The surface in question is a greasy, aromatic stretch of helix on the target, with charged residues around its edge and a loop to one side. The target is a peptidoglycan recognition protein family protein from unclassified Methylomonas, and the binder covering this patch is a nanobody. Nothing here was measured in a lab: the structures are models, and each effect is called from how a structure prediction model rates the interface.

Target sequence: MADSVKPTLKDGKVLAAQVTDKISTKIEKGNLVNVHAIVVHQTGSKTSASSFSSYENGKNGAHFLIEVDGSIYYTARVNQKCWHVGEIRSRCYQFGNCSTDELKNLKAILFEQKKSYVARVNKLYQHEKAKTYPDRYPTNEDSIGIEIVSGFSADKGYDSVSDKQNASLKWLIGSLEELLGLTANDIYKHSEVGYKQPSEASSAKW
Starting nanobody: QVQLQESGGGLVQPGGSLRLSCAASGTLANLFELGWYRQAPGKERELVASIMRAGAALYAESVEGRFTISRDNVKNTLYLQMNSLKPEDTAMYYCRDIFDSSWGQGTQVTVSS

Backbone model:
């Protein structure tokens, strides 16, 4: 096959032979002005049909979907927000480099014993949102989501990402880095960023 | 899914020490934030200590300086070293991945003369 021209970006769409347009406007949640990061997810279902059905409800969604066979679907424009990240962890706490004042803030939130775990996680998320990237992990407001179709089971977690899917992921991330001015340090697994099952995207490679 | 099993509780005199263990059935290194909770009779569960994968730890005021949380990702075990124990430390102690909503059986710590 003769290679197509390099991927280009027009009107929030990534134009490339390797990407099939399956945009669902219901998951597009307003303008995304500055893209600082990419977050890699796994769907938790063995088929893409579940994802497309879910997108028609107009709630959570992502910008790209990598099919079981490695096909890449473009599911939202990269100039539009999707709800894909959820509540984020404290970055400086994860790396052990918080300032003394920030450690006081985190302790006050995490050890507020009269609040539920869910309420404390939400309060931490609101605290982190007030920071600028990269002092915090990415949010829906500054990131692109890539979903990889894969199953999930309670006793084993997420299925491993296949070689075909990782090859597509590597190509897609490389293309997005070039088109959006991102570096390898701007690419995250969802389980690192948020309060997700630890196996989510753990076997993803790029 | 990683399953966690608490052990190491017991009866101890005030001022004594205990080390609690939390054995994982899977790969502990994949868990970013782990914690120890405790529940005294008639009270809600409270977070006692937390530790991130990289080793940063935070403690409740009531235990700071006396308790040390640590994780050994090779042995797949989380620990809570409890020194200078007081009667108010009496509780059922639980370990968990902060993300996981389920609770194990716990391990009882009783501090009394």
């Amino acid at each position: 096959m003769a290679d197509s021209v390099k991927p280009t970006l027009k009107d929030g769409k990534v134009l490339a032979a390797q990407v099939t347009d399956k945009i669902s406007t219901k998951i597009e949640k307003g303008n995304l002005v500055n893209v600082h990061a990419i977050v890699v997810h796994q769907t938790g279902s063995k088929t893409s049909a579940s994802s497309f059905s879910s997108y028609e409800n107009g709630k959570n969604g992502a910008h790209f979907l990598i099919e079981v066979d490695g096909s890449i679907y473009y599911t939202a424009r990269v100039n539009q927000k999707c709800w894909h990240v959820g509540e984020i962890r404290s970055r400086c706490y994860q790396f052990g480099n918080c300032s003394t004042d920030e450690l006081k803030n985190l302790k006050a939130i995490l050890f507020e014993q009269k609040k539920s775990y869910v309420a404390r996680v939400n309060k931490l998320y609101q605290h982190e949102k007030a920071k600028t990237y990269p002092d915090r992990y990415p949010t829906n407001e500054d990131s692109i989501g890539i979903e990889i179709v894969s199953g999930f089971s309670a006793d084993k977690g997420y299925d491993s990402v296949s070689d075909k899917q990782n090859a597509s992921l590597k190509w897609l991330i490389g293309s997005l880095e070039e088109l959006l001015g991102l570096t390898a340090n701007d690419i995250y697994k969802h389980s690192e960023v948020g309060y997700k099952q630890p196996s989510e995207a753990s076997s993803a490679k790029w | 899914q990683v399953q966690l099993q608490e052990s190491g509780g017991g009866l101890v005199q005030p001022g004594g020490s205990l080390r609690l263990s939390c054995a994982a059935s899977g790969t502990l290194a994949n868990l970013f934030e782990l914690g120890w909770y405790r529940q005294a009779p008639g009270k809600e569960r409270e977070l006692v200590a937390s530790i991130m994968r990289a080793g940063a730890a935070l403690y409740a005021e009531s235990v700071e300086g006396r308790f040390t949380i640590s994780r050994d990702n090779v042995k797949n075990t989380l620990y809570l070293q409890m020194n200078s124990l007081k009667p108010e430390d009496t509780a059922m102690y639980y370990c968990r991945d902060i993300f996981d909503s389920s609770w194990g059986q716990g391990t009882q710590v009783t501090v009394s003369s």

Residues are numbered sequentially along each chain. At the start, the binder's Leu47, Leu58 and Ala60 pack on the target's Phe111, with Leu58 also on Tyr93. Around them, the binder's Glu33 forms a salt bridge with the target's Arg89, and its Glu61 and Glu64 do the same with Lys107. In CDR3, Ile98 packs on the target's Tyr117 and Phe99 on its Tyr195. Each candidate below is compared with the parent sequence, the best design so far.

Q: Two swaps come first: alanine 56 to serine in CDR2 and isoleucine 98 to leucine in CDR3. Ala56 packs on the target's Tyr93, and Ile98 on its Tyr117. May I ask whether the pair is bad news for predicted binding?

A: No, the prediction is good news, and both swaps are carried forward. Ser56 still packs on Tyr93, and its side chain now hydrogen-bonds to the target's backbone at Tyr93 and Gly96. Leu98 keeps its packing, and its backbone gains a hydrogen bond to Tyr117. Serine's added polarity probably helps, but the two swaps can't be credited separately.

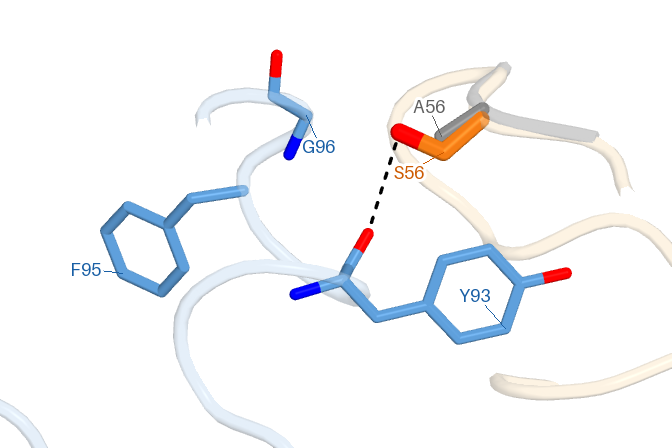
Alanine 56 to serine, with the old side chain in gray, the new one in orange and the target's Tyr93, Phe95 and Gly96 in blue. Each close-up shows one of several predicted models, with close polar atoms joined by dashes; the text follows the consensus of the predictions, so the two can differ.

Q: Next, three CDR2 swaps together: serine 50 to arginine, alanine 54 to glutamate and serine 56 to asparagine. Ser50 hydrogen-bonds to the target's Tyr93, Ala54 packs on its Phe95, and Ser56 makes the contacts just described. Might this variant be expected to bind more poorly?

A: Yes, much poorer binding is predicted, so the parent sequence stays. The model no longer places the binder with any confidence, leaving no new contacts to read. A likely reason is that two large charged side chains replace small ones beside aromatic residues, though the trio can't be untangled.

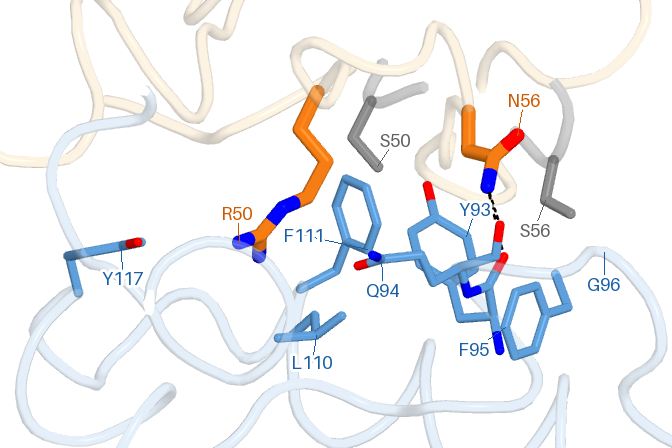
Serine 50 to arginine and serine 56 to asparagine, near the target's Tyr93, Phe95, Phe111 and Tyr117.

Q: This candidate combines glutamate 33 to isoleucine in CDR1 with serine 56 to valine and alanine 57 to valine in CDR2. Glu33 holds the salt bridge to the target's Arg89, Ser56 bonds to the backbone of Tyr93 and Gly96, and Ala57 only grazes Tyr93. Would the modelled complex be more or less stable?

A: Far less stable, by prediction, and the parent is unchanged. Again the modelled pose can't be trusted. Isoleucine has no charge to offer Arg89, and valine can't replace serine's side-chain hydrogen bonds; either loss could contribute.

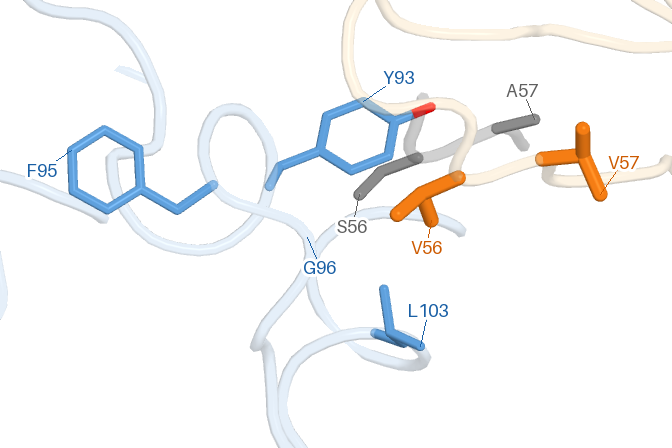
Serine 56 to valine and alanine 57 to valine, near the target's Tyr93, Phe95, Gly96 and Leu103.

Q: Now leucine 58 to arginine in CDR2, with leucine 98 to arginine and phenylalanine 99 to isoleucine in CDR3. Leu58 packs on the target's Tyr93, Lys107 and Phe111, Leu98 on its Tyr117, and Phe99 on the loop from Tyr195 to Pro198. What happens to predicted affinity?

A: It falls sharply, and the candidate is dropped. No dependable interface is modelled. Arginine 58 would put a positive charge among greasy residues and close to the target's Lys107, which is also positive. That is a plausible cause, but not one this trio can isolate.

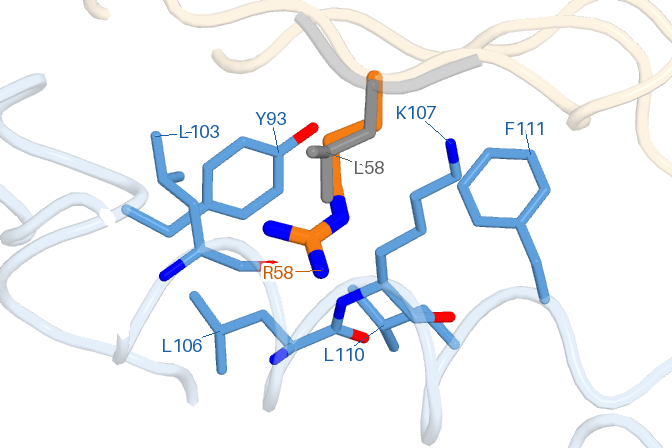
Leucine 58 to arginine, laid onto the earlier design's pose, with the target's Tyr93, Leu103, Lys107 and Phe111.

Q: Consider leucine 31 to valine in CDR1 with serine 56 to leucine in CDR2. Leu31 packs on the target's Pro198, while Ser56 packs on Tyr93 and bonds to the backbone there and at Gly96. Is this pair, if I may ask, bad news for predicted binding?

A: Yes, very bad news according to the model, and the parent stays put. The binder's placement becomes uncertain. Leucine at 56 is bulkier and can't form serine's side-chain hydrogen bonds, which may matter more than the mild trim at 31, but the pair was tried only together.

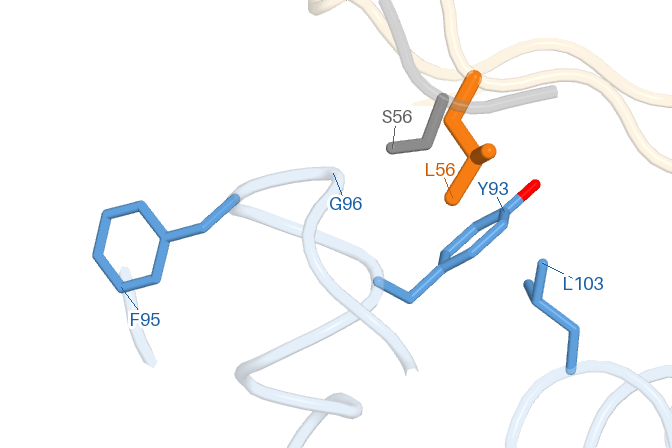
Serine 56 to leucine, near the target's Tyr93, Phe95, Gly96 and Leu103.

Q: A single swap this time: phenylalanine 32 to leucine in CDR1. In the parent sequence, Phe32 packs on the target's Ser191 and Glu192. Might the variant be expected to bind more poorly?

A: No, it is predicted to bind better, and leucine 32 joins the parent sequence. The new side chain packs on the target's Arg89 and Gln94 instead. Elsewhere, the backbone hydrogen bond from Leu58 to Tyr93 disappears, so the gain isn't a matter of more contacts everywhere. Perhaps a smaller, non-aromatic side chain simply suits this polar edge better.

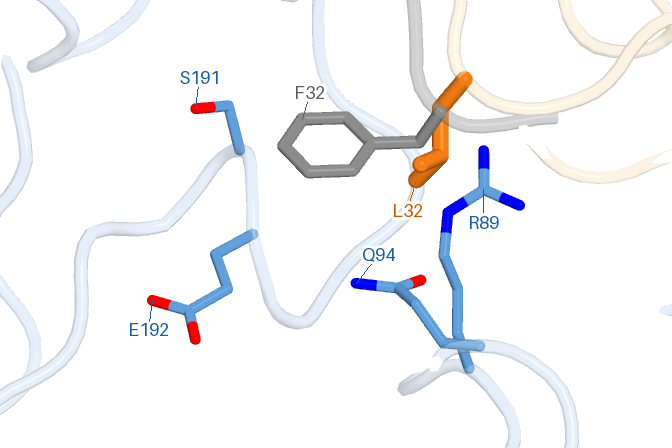
Phenylalanine 32 to leucine, near the target's Arg89, Gln94, Ser191 and Glu192.

Q: Here asparagine 30 to aspartate in CDR1 meets serine 101 to threonine in CDR3. Asn30 lies only lightly against the target's Pro198, and Ser101 has no steady contact with the target. Would the modelled complex be more or less stable?

A: Much less stable, the model predicts, so neither swap is kept. The pose is no longer reliable. The old contacts were so slight that they don't explain a drop of this size.

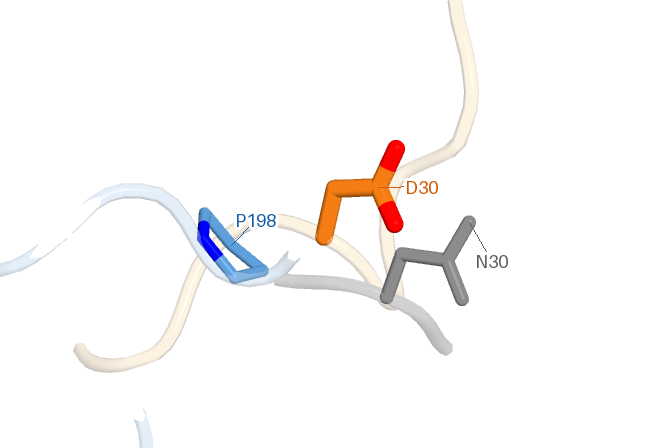
Asparagine 30 to aspartate, near the target's Pro198.

Q: What happens to predicted affinity when serine 101 to threonine is made alone? The parent's Ser101, in CDR3, still has no steady partner on the target.

A: Affinity is predicted to fall steeply, and serine stays. Thr101 makes no steady contact either, while the binder's Leu32 now also packs on the target's Glu192. Nothing in these contacts accounts for the loss. An effect on the CDR3 loop itself is possible, since threonine is bulkier than serine, but that is a guess.

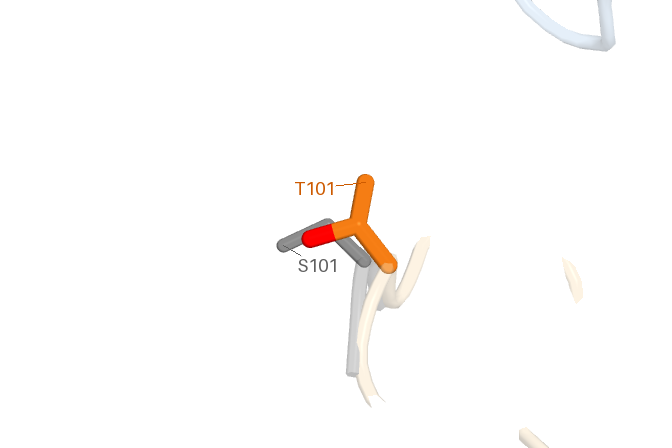
Serine 101 to threonine, with no target residue close enough to be drawn.

Q: The next candidate joins asparagine 30 to aspartate, alanine 54 to leucine and serine 101 to threonine. Asn30 grazes the target's Pro198, Ala54 lightly meets its Gln94, and Ser101 touches nothing steadily. May I ask whether this is bad news for predicted binding?

A: It is, and by a wide margin; the parent sequence holds. Leu54 does pack on the target's Phe95, as a larger greasy side chain might, but Asp30 and Thr101 have no steady contact. Whatever leucine contributes, it doesn't rescue this combination.

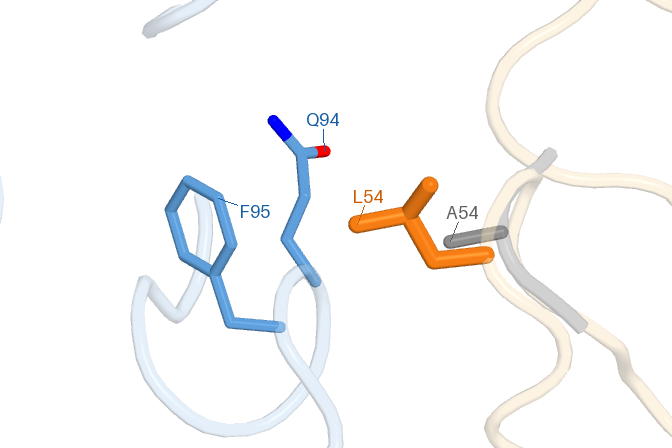
Alanine 54 to leucine, near the target's Gln94 and Phe95.

Q: Three positions change at once: glutamate 33 to alanine, leucine 58 to tryptophan and phenylalanine 99 to tyrosine. Glu33 pairs with the target's Arg89, Leu58 packs among Tyr93, Leu103, Leu106, Lys107 and Phe111, and Phe99 packs on Tyr195 and Lys196. Might poorer binding be expected?

A: Yes, far poorer binding is predicted, and nothing carries over. The model gives no firm placement. Alanine gives up the charge facing Arg89, and tryptophan may be too large for leucine's crowded site, but the swaps can't be judged separately.

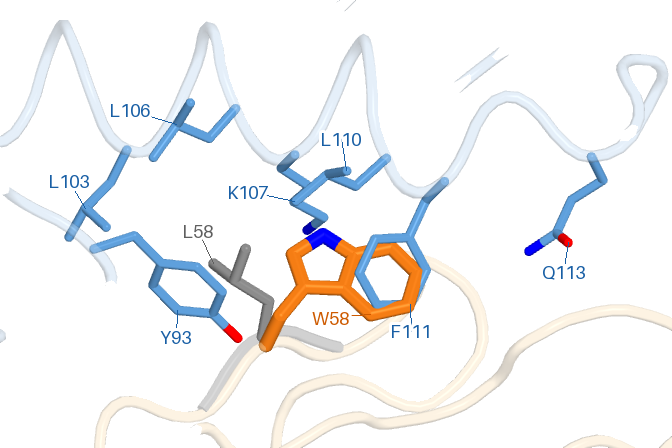
Leucine 58 to tryptophan, laid onto the earlier design's pose, with the target's Tyr93, Leu103, Leu106, Lys107 and Phe111.

Q: Suppose glutamate 33 to threonine and serine 56 to leucine go in together. Glu33 forms the salt bridge with the target's Arg89, and Ser56 packs on its Tyr93. Would the modelled complex be more or less stable?

A: Considerably less stable, by prediction, so the parent remains. Its interface is too uncertain to interpret. Threonine is polar but uncharged, so it can't restore the salt bridge; leucine 56 may add to the trouble.

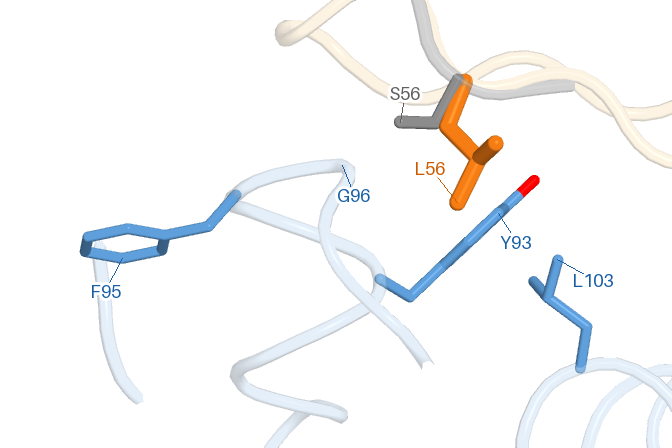
Serine 56 to leucine, near the target's Tyr93, Phe95, Gly96 and Leu103.

Q: What does leucine 58 to phenylalanine do to predicted affinity on its own? Leu58, in CDR2, packs on the target's Tyr93, Leu103, Leu106, Lys107 and Phe111.

A: Affinity is predicted to drop heavily, and leucine stays. The model loses confidence in how the binder sits. With only one swap, the effect belongs to this position: phenylalanine is just as greasy, so its larger, aromatic ring is the likely problem.

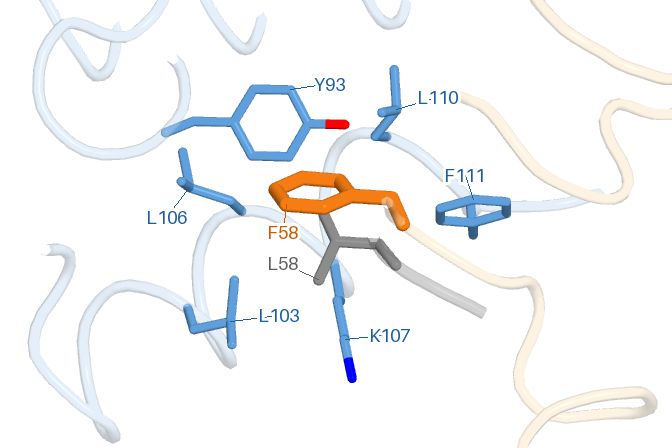
Leucine 58 to phenylalanine, near the target's Tyr93, Leu103, Leu106, Lys107 and Phe111.

Q: This candidate takes alanine 54 to leucine in CDR2, plus aspartate 100 to glycine and serine 101 to threonine in CDR3. Ala54 has a light contact with the target's Gln94; Asp100 and Ser101 have none that is steady. Is the trio, may I ask, bad news for predicted binding?

A: No, it is predicted to be good news, and all three swaps enter the parent sequence. Leu54 packs on the target's Phe95, and the binder's Glu33 gains a hydrogen bond to Tyr117, while Leu58 no longer packs on Lys107. Gly100 and Thr101 still touch nothing steadily. Greasy packing by leucine may help, but glycine's role, possibly in freeing the loop, is untested alone.

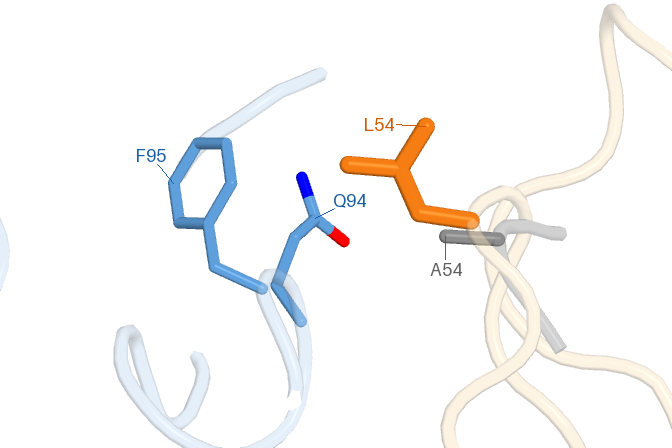
Alanine 54 to leucine, near the target's Gln94 and Phe95.

Q: Three more swaps arrive together: leucine 31 to aspartate, leucine 54 to glutamine and leucine 98 to valine. Leu31 just reaches the target's Pro198, Leu54 packs on Phe95, and Leu98 packs on Tyr117. Might this variant be expected to bind more poorly?

A: Yes, the model expects much weaker binding, and the parent is kept. No credible pose emerges. All three swaps reduce greasy surface, by adding polarity or trimming size, which probably suits this site badly; their shares are unknown.

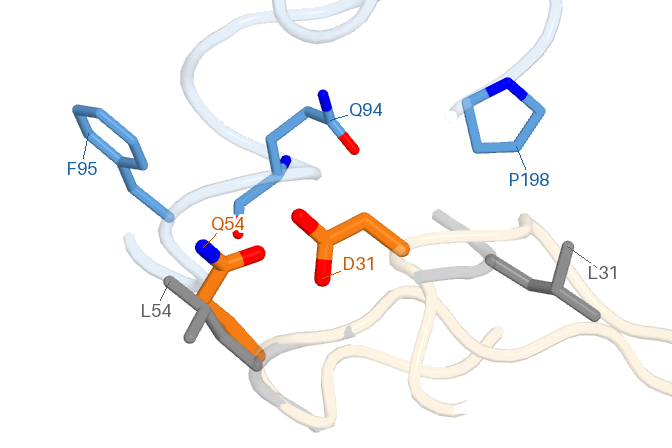
Leucine 54 to glutamine and leucine 31 to aspartate, near the target's Gln94, Phe95 and Pro198.

Q: If leucine 54 to glycine went into the binder alone, would the modelled complex be more or less stable? Leu54 packs on the target's Phe95.

A: Far less stable, according to the prediction, so leucine 54 remains. The binder's position is again unclear. Glycine has no side chain to pack on Phe95 and also loosens the backbone; either could be responsible.

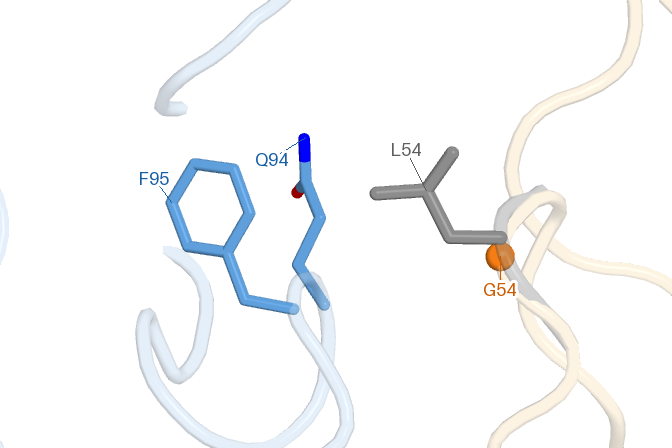
Leucine 54 to glycine, near the target's Gln94 and Phe95.

The best design is therefore the parent sequence with leucine 32, leucine 54, serine 56, leucine 98, glycine 100 and threonine 101. It is predicted to be far better than the start, though the model is only moderately confident in its interface.

Final nanobody: QVQLQESGGGLVQPGGSLRLSCAASGTLANLLELGWYRQAPGKERELVASIMRLGSALYAESVEGRFTISRDNVKNTLYLQMNSLKPEDTAMYYCRDLFGTSWGQGTQVTVSS

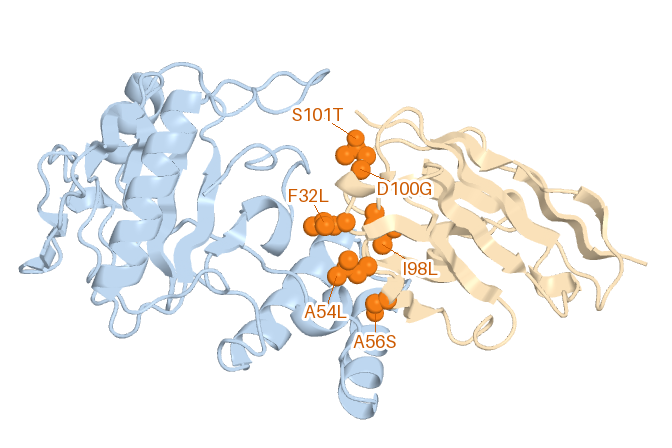
The whole final complex, with the target in pale blue, the binder in pale orange and the side chains that differ from the start as orange spheres.

What does this target want from a binder? The predictions favor a greasy center with charge at its edge. Leucine at 58 is the clearest case: phenylalanine fails there alone, and arginine and tryptophan fail in company. Leucine also beats phenylalanine at 32. At 54, leucine facing the target's Phe95 looks valuable in the final design, where glycine fails alone, although alanine served earlier parents.

Other lessons are less certain because swaps came together. Keep glutamate at 33 opposite the target's Arg89; every group that removed it did far worse. Favor small, polar serine at 56, since groups with asparagine, valine or leucine there all fell. Leucine at 98 and phenylalanine at 99 are sensible choices for packing on Tyr117 and Tyr195. Avoid placing positive charge near Lys107, and be wary of CDR3 residues that touch nothing: threonine 101 hurts alone, yet belongs to the best design alongside leucine 54 and glycine 100.